Shaping a nanobody against SecB

This site on the preprotein translocase subunit SecB from Bacillota poses a mixed chemical problem. Hydrophobic side chains lie among acidic and basic ones across strands, helices and loops, so a binder has to cover greasy surface while accommodating the charges beside it.

Target sequence: MKEAKVTIGATNIKTFKYENSFAAKQGDPLKMAVKTQMAVRLNPEAPTTAMVLVKFETSDEEKKIMAMELETVTPVSVSTFVDNLDDVIKKKYFPQIMMAVNEKIRIASTVVGLNIQTPPVTFMYTEDAE

Starting nanobody: QVQLQESGGGLVQAGGSLRLSCTYSGQTFDIYAMGWFRQAPGKERETVATIELYDDSTQYADAVKGRFTISRDNAKDTVYLEMNSLKPEDTAVYYCASSSSGRSGRRYKNWGQGTQVTVSS

All structures and effects here are expectations from a structure prediction model, and real binding may differ. Numbering is sequential along each chain rather than by an antibody scheme. Every substitution is in the nanobody, and each mutant is built on and compared with the baseline, the best design so far.

What does G102R do in CDR3?

Result: Predicted binding is much weaker. The glycine backbone hydrogen-bonds to target D87, whereas the mutant cannot be placed reliably. Although arginine could complement that acid, the loop may need glycine's small size or flexibility.

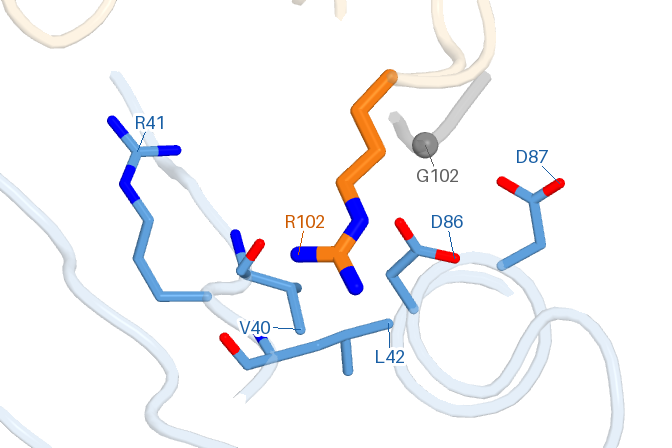
G102R overlaid on the baseline pose near target D86 and D87, with the old residue gray, the new one orange and the target blue. Here and below, any dashes link polar atoms that lie close in one sampled model; the discussion ignores those that don't recur across predictions.

How does Y54R fare in CDR2?

Result: It ranks far lower. The tyrosine lies against target Q37, M38, A39, L53, V54, K55 and E71, hydrogen-bonding to E71 and, through its backbone, to K55. Arginine yields no dependable pose, perhaps because it trades the ring for a positive charge beside target K55.

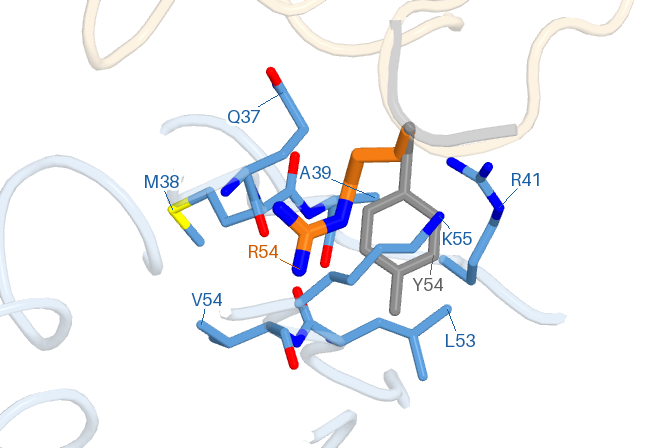
Y54R overlaid on the baseline pose near target Q37, R41 and K55.

What happens with S100V in CDR3?

Result: It is predicted to be harmless but brings no gain, so serine stays. Both residues hydrogen-bond to target K90 through the backbone, which suggests that the serine hydroxyl is dispensable.

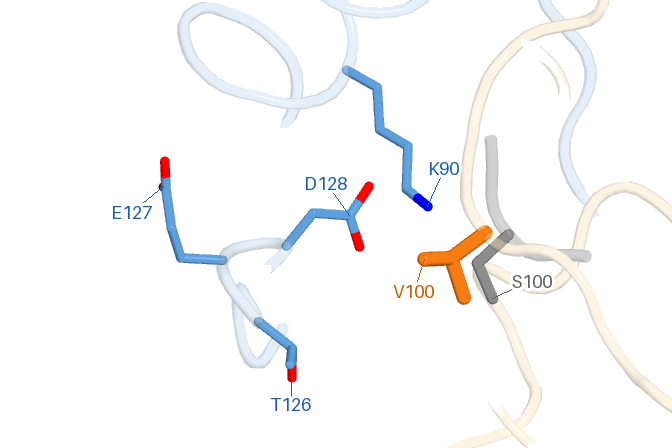
S100V beside target K90 and E127.

And F29M in CDR1?

Result: Predicted binding is about the same, and the baseline stands. Phenylalanine contacts target T36, P120, F123 and M124, while methionine contacts T36 and M38. One set of nonpolar contacts apparently substitutes for another.

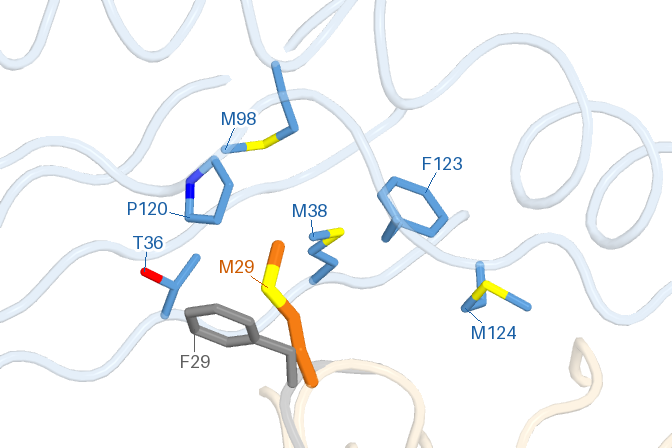
F29M among target T36, M38 and F123.

What follows from Y54G?

Result: It is predicted to weaken binding greatly. Glycine removes the ring that covers the target's strands and the hydroxyl that reaches its E71, and no reliable pose remains. The backbone alone seems insufficient here.

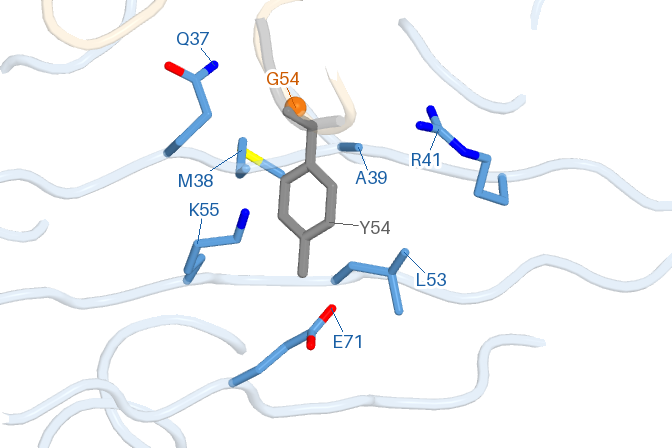
Y54G overlaid on the baseline pose near target M38, K55 and E71.

How does Y32W play out in CDR1?

Result: It is predicted to strengthen binding greatly and enters the baseline. Tyrosine rests against target M38 and K90. Tryptophan keeps both and adds A39, V40 and F94, so its larger ring probably fills hydrophobic space between strand and helix.

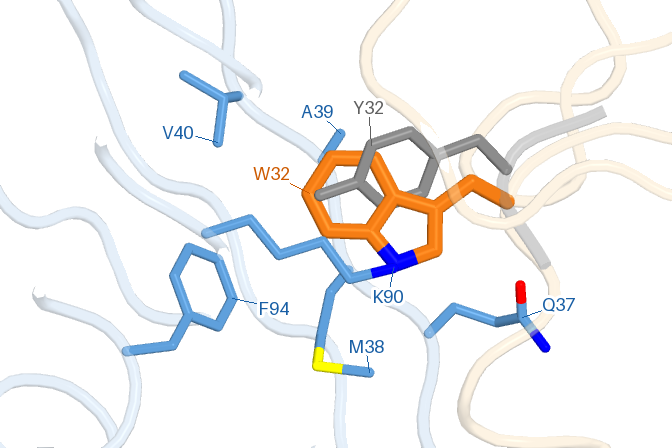
Y32W with target M38, V40, K90 and F94.

What about D30Y together with S104R?

Result: The pair ranks far lower. Binder position 30 exchanges a salt bridge with target K90 for packing against M124 and a hydrogen bond to its backbone. Position 104 loses its hydrogen bonds to target N84 and D86. Binder F29 gains contact with target T36, while binder W32 loses target A39. Either polar loss could be costly, but their effects cannot be separated.

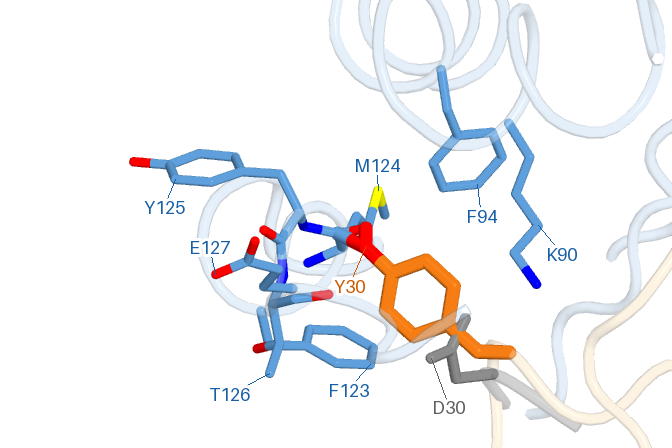
D30Y near target K90, M124 and Y125.

What is the effect of R107Q in CDR3?

Result: Predicted binding is essentially unchanged, so arginine stays. Glutamine removes a positive charge near target K91 but finds no lasting partner, and binder S104 now touches target N84 without a hydrogen bond. Any relief of repulsion appears small or offset.

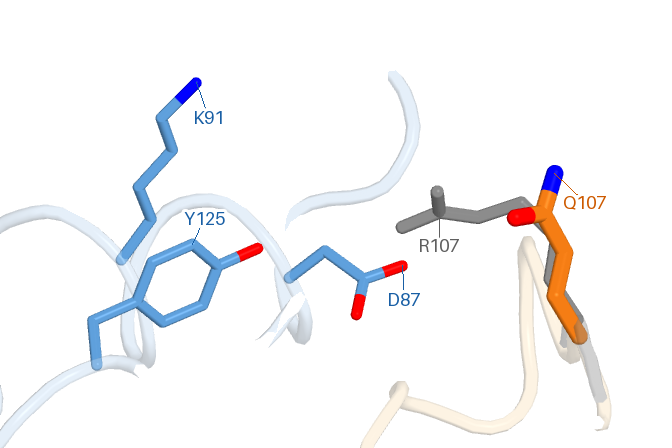
R107Q near target D87 and K91.

How do W32Y and S104G fare together?

Result: They are predicted to be very harmful. Returning to tyrosine gives up target A39, V40 and F94, and glycine drops the hydrogen bonds to target N84 and D86. New contacts from binder F29 to target F94 and binder N74 to target E57 do not compensate. The earlier Y32W result implicates the smaller ring, leaving the share of S104G uncertain.

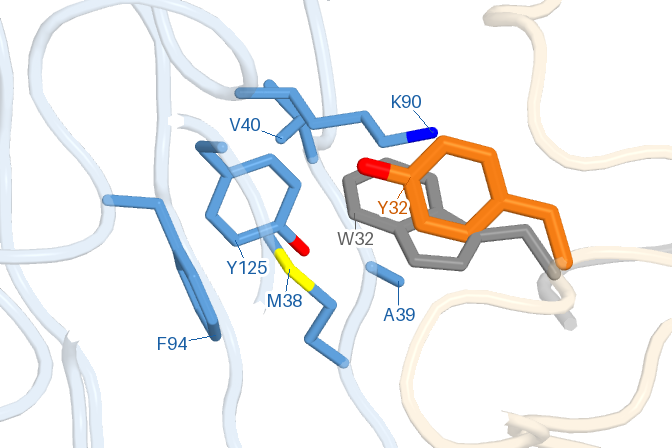
W32Y with target M38, V40 and F94.

What comes of S100T with G105L?

Result: Predicted binding is far weaker. Threonine keeps the backbone bond to target K90. Glycine only grazes target N84 and D87, and leucine makes no stable contact. Binder E52 gains a salt bridge to target R41, but binder D30, W32 and G102 lose their links to target K90, A39 and D87, respectively. The loop may be shifting, though neither substitution can be singled out.

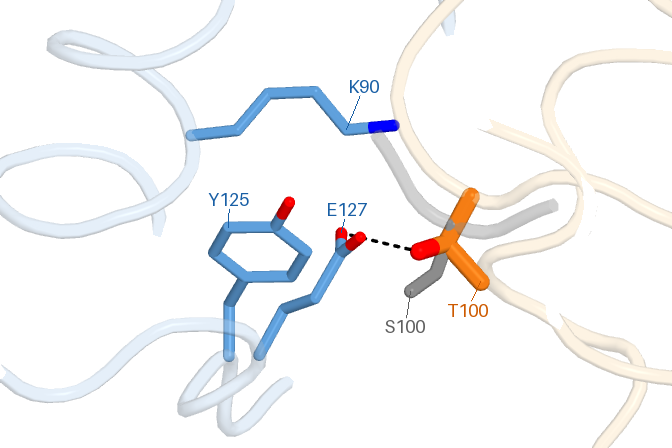
S100T beside target K90, Y125 and E127.

Where does D30G with S101D rank?

Result: It ranks lower. The salt bridge to target K90 passes from binder position 30 to 101, where serine makes only slight contact, and the new glycine just brushes target M38. The new aspartate also sits near target D87, so repulsion may undercut the exchange. Elsewhere, binder N74 gains a hydrogen bond to target E57 and binder S104 loses one to target N84.

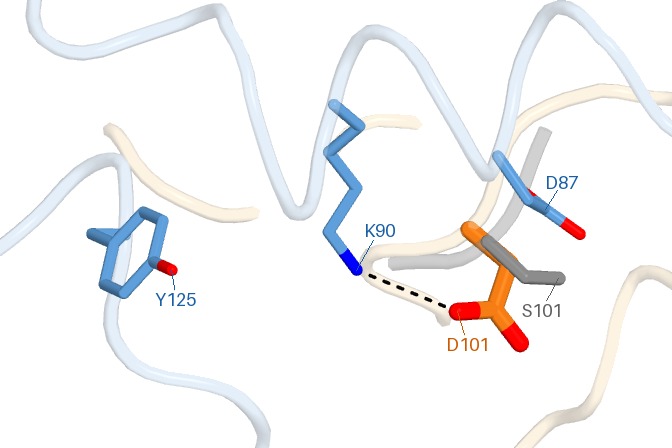
S101D near target D87 and K90.

What does Y54W do?

Result: This mutant ranks far lower. Tyrosine's close fit gives way to an uncertain pose. Tryptophan is aromatic too, but it is bulkier and lacks the hydroxyl for target E71, and either difference could matter.

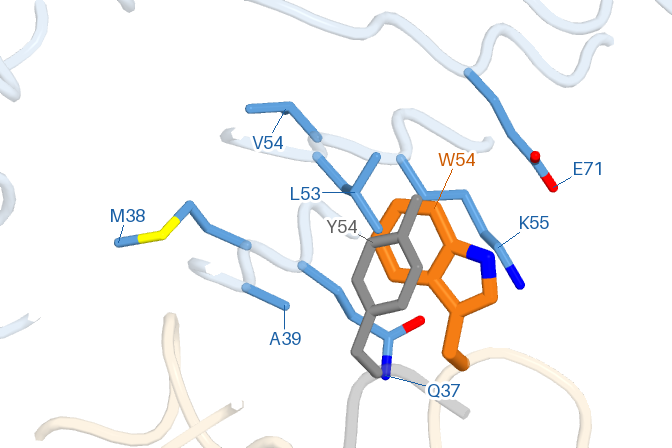
Y54W overlaid on the baseline pose near target A39, K55 and E71.

And R103Q combined with S104I?

Result: The combination is predicted to weaken binding sharply. Glutamine removes a like charge near target R41 but replaces a backbone hydrogen bond to target D86 with simple packing. Isoleucine loses serine's bonds to target N84 and D86. Binder E52 gains a salt bridge with target R41, yet binder G102 and D30 lose their bonds to target D87 and K90. The loop's polar network probably matters more than the charge relief.

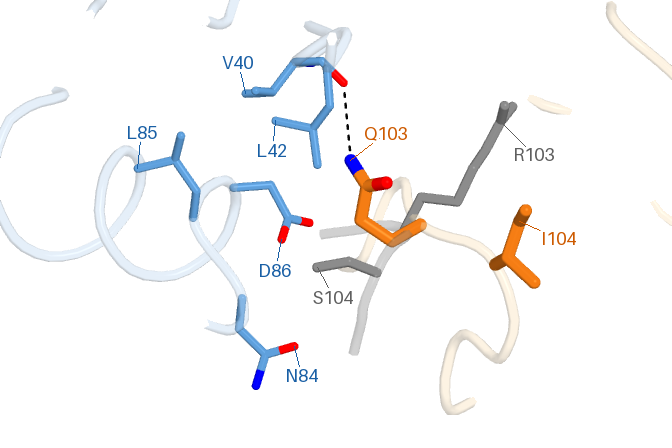
R103Q and S104I beside target N84, L85 and D86.

What happens when F29I accompanies G105N?

Result: Predicted binding is stronger, and both enter the baseline. Phenylalanine, which at this stage contacts target P120 and F123, gives way to isoleucine against T36 and M124. Asparagine, like glycine, only skims target N84 and D87. Repacking is a plausible cause, but the contacts do not settle which substitution helps.

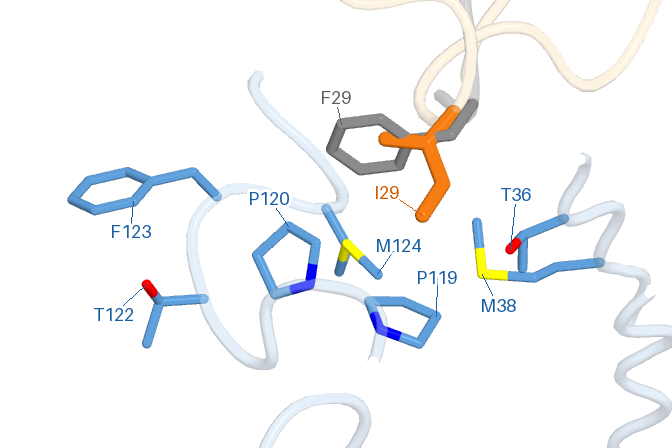
F29I among target T36, P120, F123 and M124.

How does Y54K with S100W turn out?

Result: It is predicted to be very harmful. No trustworthy pose replaces tyrosine's packing on the strands and serine's backbone bond to target K90. Judging by the other position 54 mutants, losing tyrosine may be enough, so the effect of S100W is unknown.

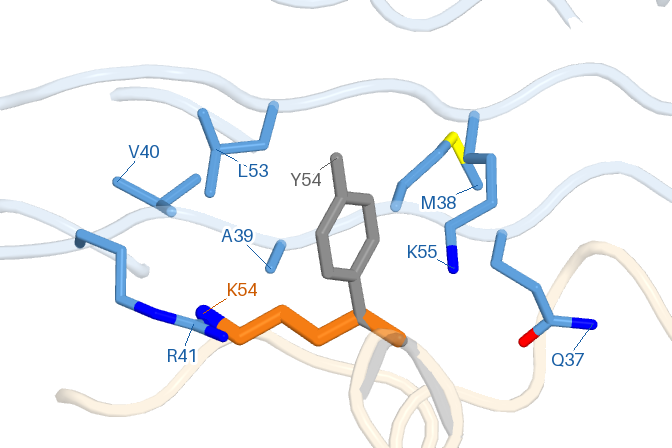
Y54K overlaid on the baseline pose near target Q37, R41 and K55.

What is the outcome of Y54L?

Result: Predicted binding is much weaker. Leucine still meets target Q37, M38, A39, L53 and K55, but loses V54, E71 and the hydrogen bonds to K55 and E71. Binder W32 also parts from target F94 and binder L53 from target Q37, although binder N74 gains a bond to target E57. Hydrophobicity alone seems unable to replace tyrosine's shape and polar tip.

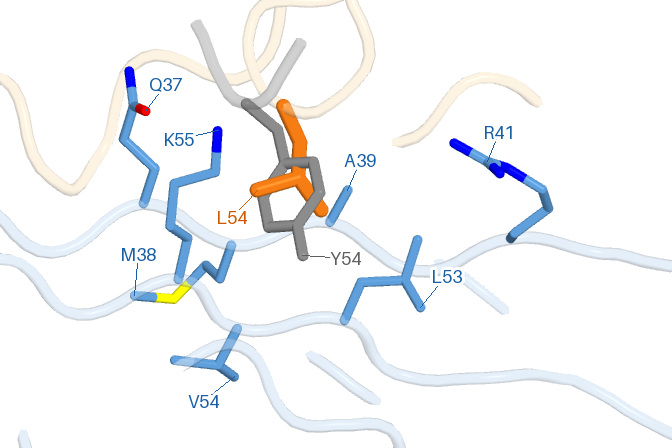
Y54L among target Q37, A39, L53 and K55.

The best design overall carries F29I, Y32W and G105N. It ranks far higher than the start, and its interface is predicted with confidence.

Final nanobody: QVQLQESGGGLVQAGGSLRLSCTYSGQTIDIWAMGWFRQAPGKERETVATIELYDDSTQYADAVKGRFTISRDNAKDTVYLEMNSLKPEDTAVYYCASSSSGRSNRRYKNWGQGTQVTVSS

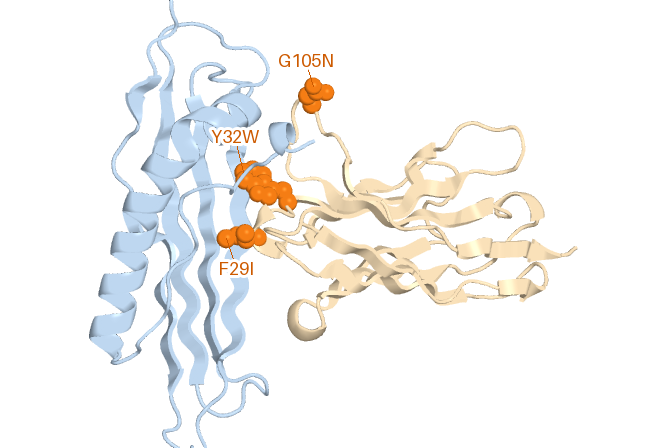
The final complex, with the target pale blue, the binder pale orange and the side chains from F29I, Y32W and G105N as orange spheres.

What does this target want from a binder?

The predictions favor two distinct aromatic anchors: tyrosine at binder position 54, lying on the strands and bonding to target E71, and tryptophan at 32, reaching from target M38 to F94. Position 29 accepts several hydrophobic side chains, with isoleucine favored when paired with asparagine at 105.

Around these anchors, the favored contacts are polar. Binder S100, G102 and R103 use their backbones to hold target K90, D87 and D86, while the small, polar binder S104 bonds to target N84 and D86. In the final model, binder D55 and D77 pair with target R41 and K35, binder R107 with target D87 and E127, and binder K109 with target E130.

The predictions argue against replacing binder Y54, returning W32 to tyrosine or putting arginine at 102. More tentatively, since the evidence comes from paired substitutions, they disfavor replacing binder D30 or S104, putting leucine at 105, or adding an acid beside target D87.